# Mutating a nanobody against AB57_1909

The starting design is a nanobody (VHH) that sets all three CDR loops against a largely helical, acidic face of the nucleoid-associated protein AB57_1909 from Acinetobacter baumannii. All structures and effects on binding described here are computed, not measured.

Target sequence: MNINMLMQQAQRMQKDMESNIKKAKEELAQTEVHAEAGGGLVKVTMTGRYIVKRIEINPELLQDEPDMIEDLIAAAVNDAVRQAEVVSEEKMQKANSGMGLPPGLAGMF

Starting nanobody: QLQLVESGGGLVQAGGSMRLSCAASRNTRKMVVGWHRQAPGKQRELVAKIVGKTIYYADSVKGRFTISRDNTKNTVYLQMNSLKVEDTAVYYCAADDFARPDYYWGQGTQVTVSS

Residues are numbered sequentially along each chain, without an antibody numbering scheme. In the binder's CDR1, Arg29 forms a salt bridge with target Asp67, and Lys30 with both Asp67 and Asp71. CDR2 lies against target Gly38, Gly39, Leu41, Glu60 and Asp64. In CDR3, Phe98 rests on target Met68, Asp71 and Leu72. Each mutant is made from, and compared with, the baseline, meaning the best design so far. All mutations are in the binder.

1. Q: The backbone of Ala99 in CDR3 hydrogen-bonds to target Arg82. What does Ala99 to Met do? A: It is predicted to be neutral, and the baseline stands. Met99 reaches target Asp71, but the backbone bond disappears, as does the contact of binder Arg29 with target Met68. Gains and losses may cancel.

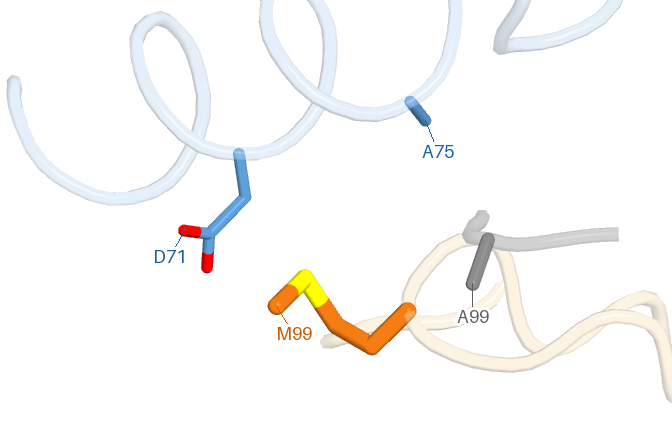
Ala99 to Met beside target Asp71 and Ala75, with the old side chain gray, the new one orange and target residues blue. Only one of the repeated predictions is pictured each time, with dashes for its possible hydrogen bonds; the description keeps to bonds found in a majority of the models.

2. Q: Thr54 in CDR2 touches target Leu41 and Glu60, while Pro101 in CDR3 has no lasting contact. How do Thr54 to Ile and Pro101 to Arg fare together? A: The pair is predicted to be slightly beneficial and enters the baseline. Ile54 adds target Leu61 to its neighbours, and Arg101 lies against target Arg82 despite their like charges. Binder Arg29, Lys49 and Val51 each lose a contact. A nonpolar side chain plausibly suits the two leucines, though neither mutation can be credited alone.

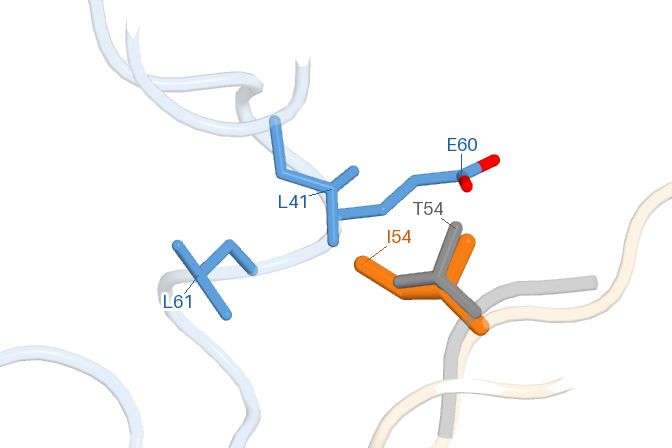
Thr54 to Ile with target Leu41, Glu60 and Leu61.

3. Q: Neither Ile55 nor Tyr56 in CDR2 touches the target consistently. What follows from Ile55 to Pro with Tyr56 to Met? A: The prediction is neutral, so neither is kept. Met56 meets target Leu41, binder Arg29 pairs with target Glu65, and binder Val51 regains target Gly38. Binder Lys30 and Val32 each give up a contact, perhaps offsetting these gains.

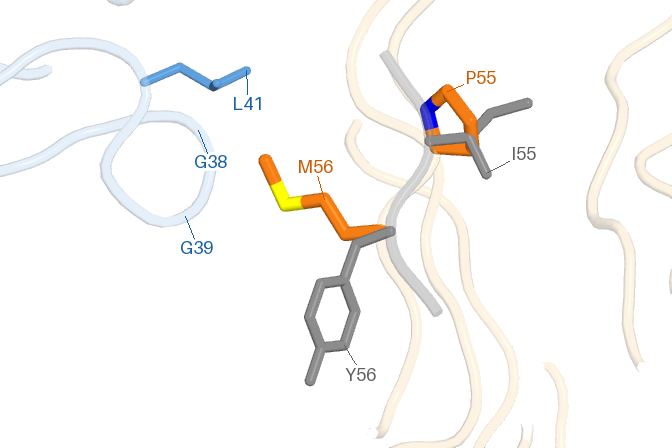
Ile55 to Pro and Tyr56 to Met, with target Gly38, Gly39 and Leu41.

4. Q: Arg29 in CDR1 pairs with target Asp67. Lys53 in CDR2 hydrogen-bonds to the backbone of target Gln63 and lies against Asp64, bonding to it through its own backbone. What about Arg29 to His with Lys53 to Asn? A: This mutant is predicted to be deleterious and is set aside. His29 only grazes target Met68, and Asn53 keeps just the bond to Asp64. Removing two positive charges from an acidic surface is the likely cost, in unknown shares.

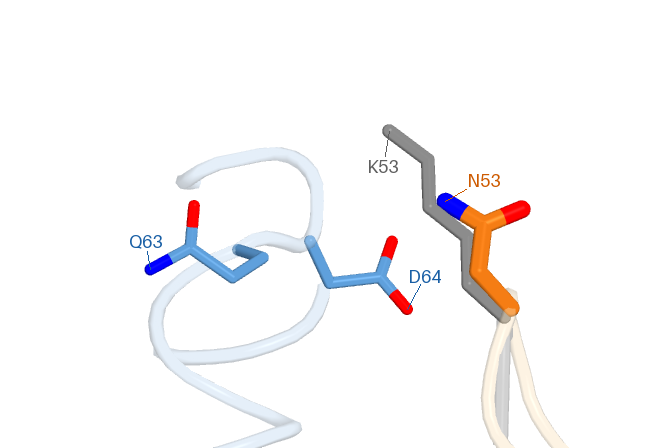
Lys53 to Asn beside target Gln63 and Asp64.

5. Q: Arg101 sits against the similarly charged target Arg82. What is the effect of Arg101 to Glu? A: A deleterious effect is predicted, and Arg101 stays. Glu101 does form a salt bridge with Arg82, and binder Arg29 and Tyr56 gain contacts, while binder Lys30 leaves target Met68. These contacts do not explain the result. Possibly another negative charge is unwelcome near so acidic a face.

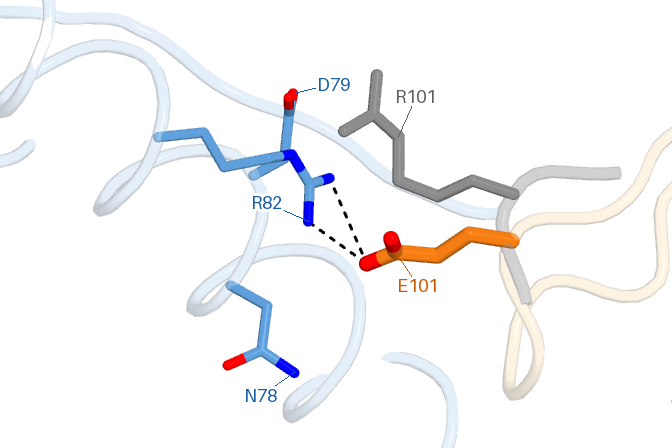
Arg101 to Glu with target Asn78, Asp79 and Arg82.

6. Q: In CDR1, Lys30 bridges to target Asp67 and Asp71 and touches Met68, while Val32 rests on target Gly38. What happens with Lys30 to Asp and Val32 to Thr? A: The combination is predicted to be strongly deleterious and is dropped. The nanobody can no longer be placed reliably on the target, so no new contacts can be described. Repulsion between Asp30 and the two target aspartates is a likely cause, although Thr32 may contribute.

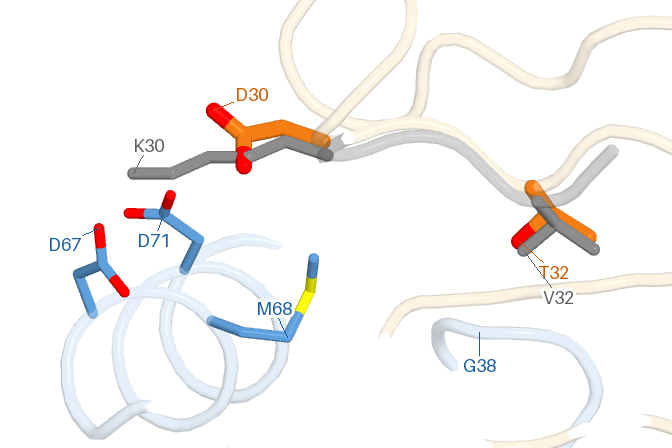
Lys30 to Asp and Val32 to Thr, with target Gly38, Asp67, Met68 and Asp71.

7. Q: Val32 touches target Gly38, and Tyr56 has no regular partner. How does Val32 to Ile with Tyr56 to Met compare? A: It is predicted to be beneficial, and both mutations are carried forward. Met56 settles on target Leu41, Ile32 only brushes Gly38, and binder Lys30 loses target Met68. Nonpolar contact with Leu41 may help, but Met56 also makes it in the neutral mutant 3, so the gain may depend on Ile32 or on the pairing.

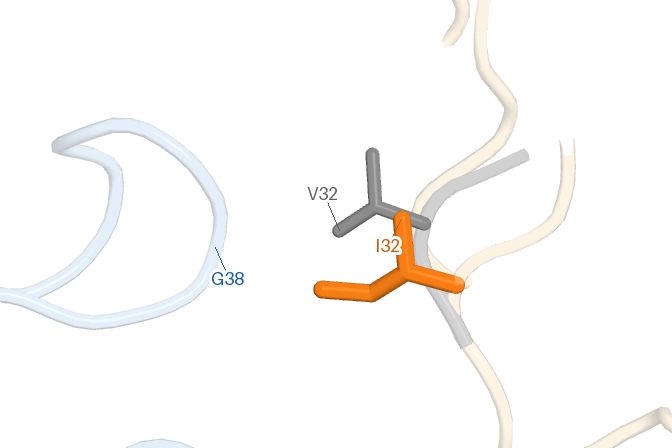
Val32 to Ile beside target Gly38.

8. Q: Lys53 now forms a salt bridge with target Glu65 besides its contacts with Asp64, and Arg101 still meets target Arg82. What comes of Lys53 to Tyr with Arg101 to Ala? A: The predicted effect is strongly deleterious, leaving the baseline unchanged. Tyr53 keeps the Asp64 contacts but offers Glu65 only a hydrogen bond, and Ala101 scarcely reaches Arg82. As in mutant 4, two positive charges go at once, which probably spoils the match to the acidic surface.

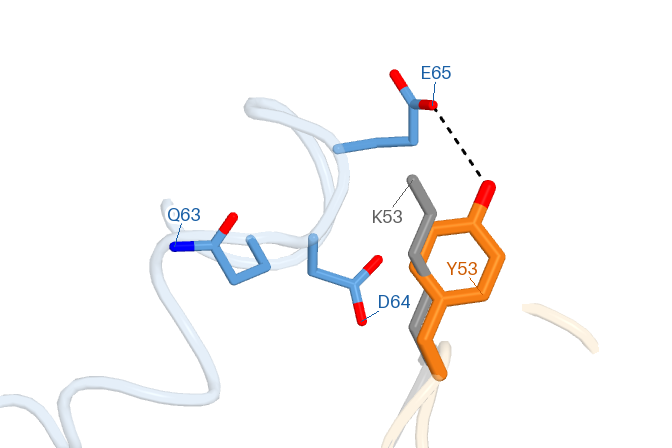
Lys53 to Tyr with target Gln63, Asp64 and Glu65.

9. Q: Gly52 in CDR2 lies just within reach of target Asp64 and Met68. What does Gly52 to Asp bring? A: It is predicted to be deleterious, so glycine remains. Asp52 presses against both residues but puts its charge near target Asp64 and Glu65, and binder Lys53 loses its hold on Asp64. Repulsion, and perhaps lost backbone flexibility, seems to outweigh contacts gained elsewhere.

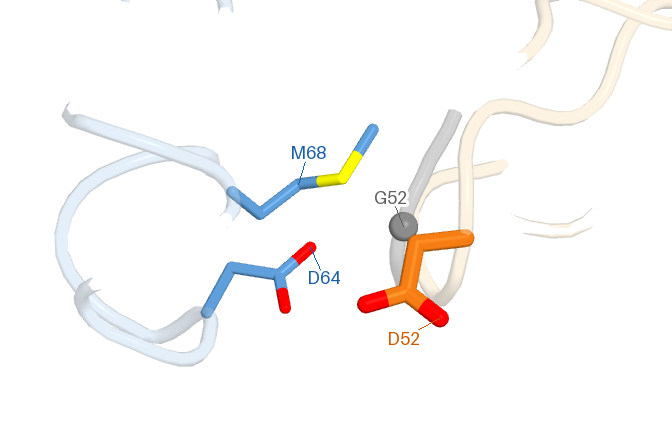
Gly52 to Asp beside target Asp64 and Met68.

10. Q: In the present baseline, Ala99 has no stable target contact. How does Ala99 to Leu fare? A: This mutation is predicted to be beneficial and joins the baseline. Leu99 covers Asp71, Ala74 and Ala75 on a target helix. The small alanines probably leave room for its branched, nonpolar side chain. Methionine, in the earlier setting of mutant 1, reaches only Asp71.

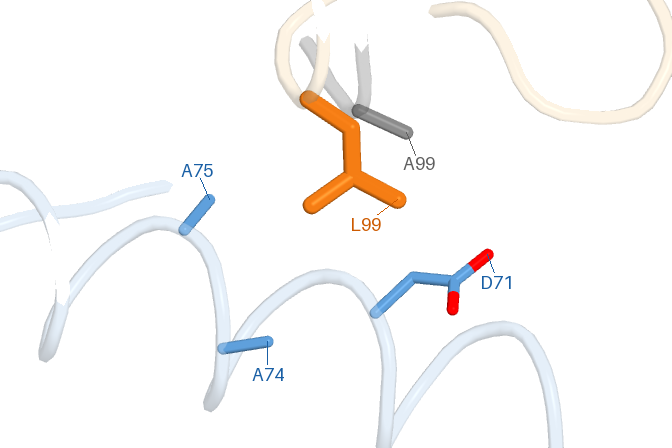
Ala99 to Leu with target Asp71, Ala74 and Ala75.

11. Q: Ile55 still makes no consistent contact. What does Ile55 to Pro do on its own? A: A slightly beneficial effect is predicted, and proline is kept. Pro55 has no steady partner either, but binder Val51 gains target Gly38 and Leu72, and binder Met56 gains target Gly39. Proline may shape the loop so that its neighbours fit better. The neutral mutant 3 suggests that this depends on the surrounding sequence.

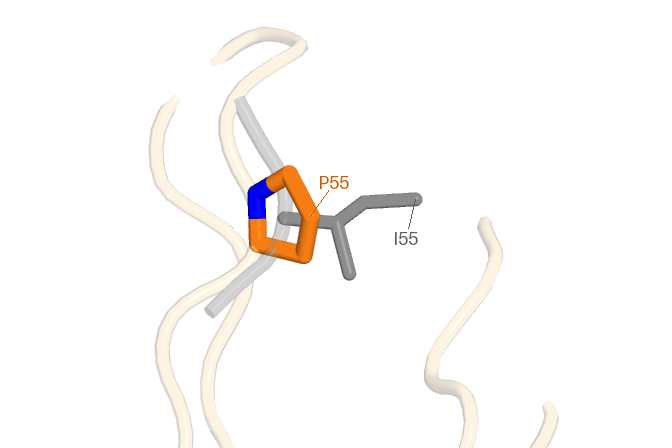
Ile55 to Pro, with no target residue near enough to be drawn.

12. Q: Arg101 remains against target Arg82. What is the result of Arg101 to Gly? A: The change is predicted to be neutral, and the baseline holds. Gly101 makes no lasting contact, while binder Lys30 gains one with target Asp67. Arginine thus appears dispensable here, which points to Lys53 to Tyr as the larger problem in mutant 8, without proving it.

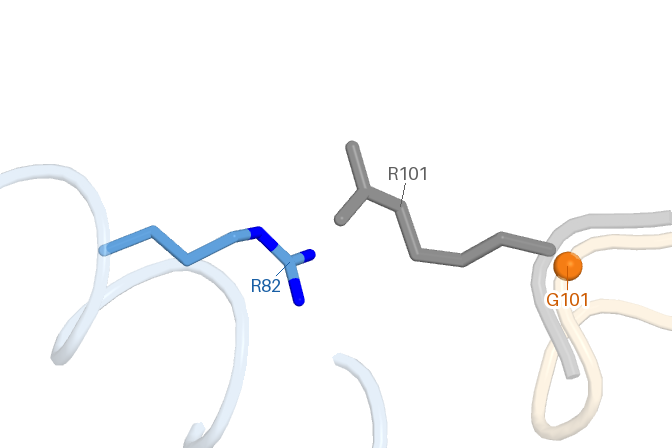
Arg101 to Gly beside target Arg82.

13. Q: Pro55 has no regular target partner, and Leu99 covers target Asp71, Ala74 and Ala75. What follows from Pro55 to Ile with Leu99 to Met? A: Together they are predicted to be deleterious, and neither is adopted. Met99 misses Ala75 and binder Met56 loses target Gly39, although binder Lys30 regains a salt bridge with target Asp67. Each mutation removes an earlier improvement, so both probably contribute.

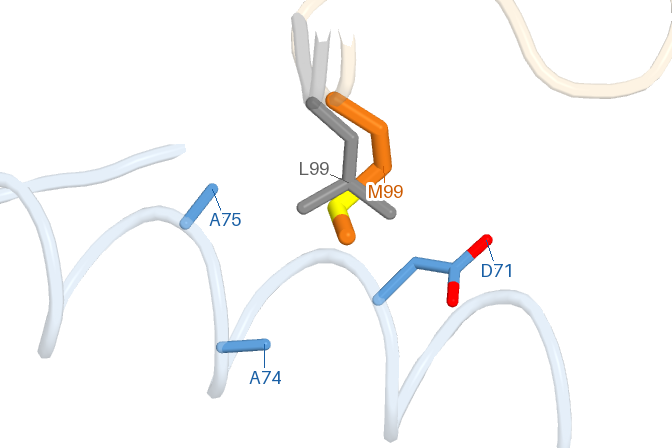
Leu99 to Met with target Asp71, Ala74 and Ala75.

14. Q: Ile54 touches target Leu41, Glu60 and Leu61. What about Ile54 to Val? A: The mutant is predicted to be neutral, and Ile54 stays. Val54 keeps Leu41 and Glu60 but falls short of Leu61, while binder Lys30 gains packing against target Asp71. Reaching Leu61 therefore seems to matter little.

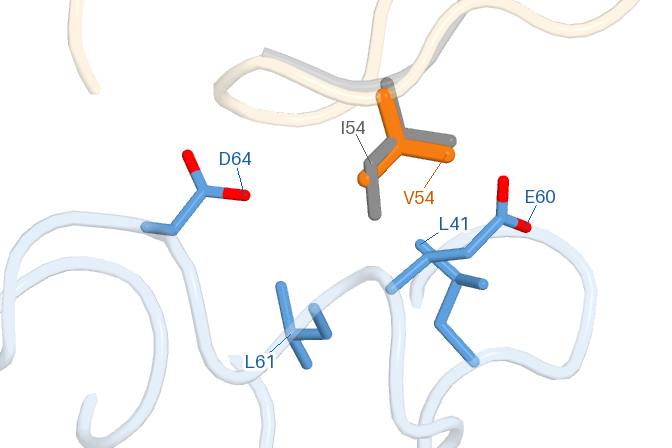
Ile54 to Val with target Leu41, Glu60, Leu61 and Asp64.

The best design overall is mutant 11, which carries Val32 to Ile, Thr54 to Ile, Ile55 to Pro, Tyr56 to Met, Ala99 to Leu and Pro101 to Arg. Together these are predicted to be strongly beneficial relative to the start, with moderate confidence in the modelled interface.

Final nanobody: QLQLVESGGGLVQAGGSMRLSCAASRNTRKMIVGWHRQAPGKQRELVAKIVGKIPMYADSVKGRFTISRDNTKNTVYLQMNSLKVEDTAVYYCAADDFLRRDYYWGQGTQVTVSS

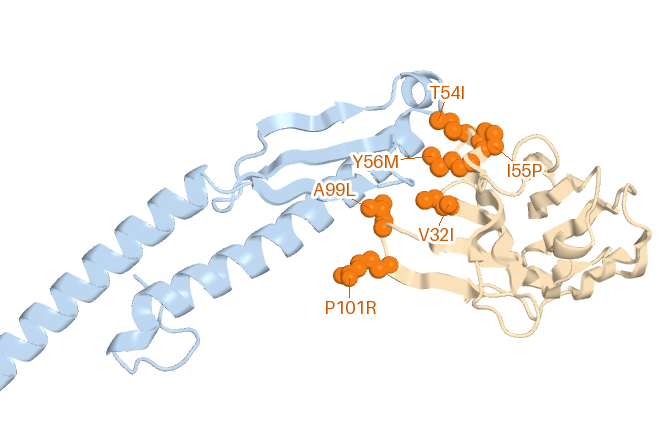
The final complex, with the target pale blue, the binder pale orange and side chains that differ from the start as orange spheres.

Against this target, the predictions favor positive side chains facing the acidic residues, with nonpolar packing alongside. Binder Arg29, Lys30 and Lys53 pair with target Asp67, Asp71 and Glu65, respectively. In CDR2, Val51, Ile54 and Met56 gather around target Leu41. Valine serves about as well at binder position 54, and proline at 55 gives a small, apparently indirect benefit. In CDR3, Phe98, which is never varied, covers target Met68, Asp71, Leu72 and Ala75, and leucine is the favored side chain beside it at 99. Binder position 101 tolerates either arginine or glycine.

The predictions disfavor acidic side chains at binder positions 52 and 101, even where a salt bridge can form, and probably at 30. They also argue against giving up the positive charges at 29, 30 and 53, although each of those is changed only alongside another mutation.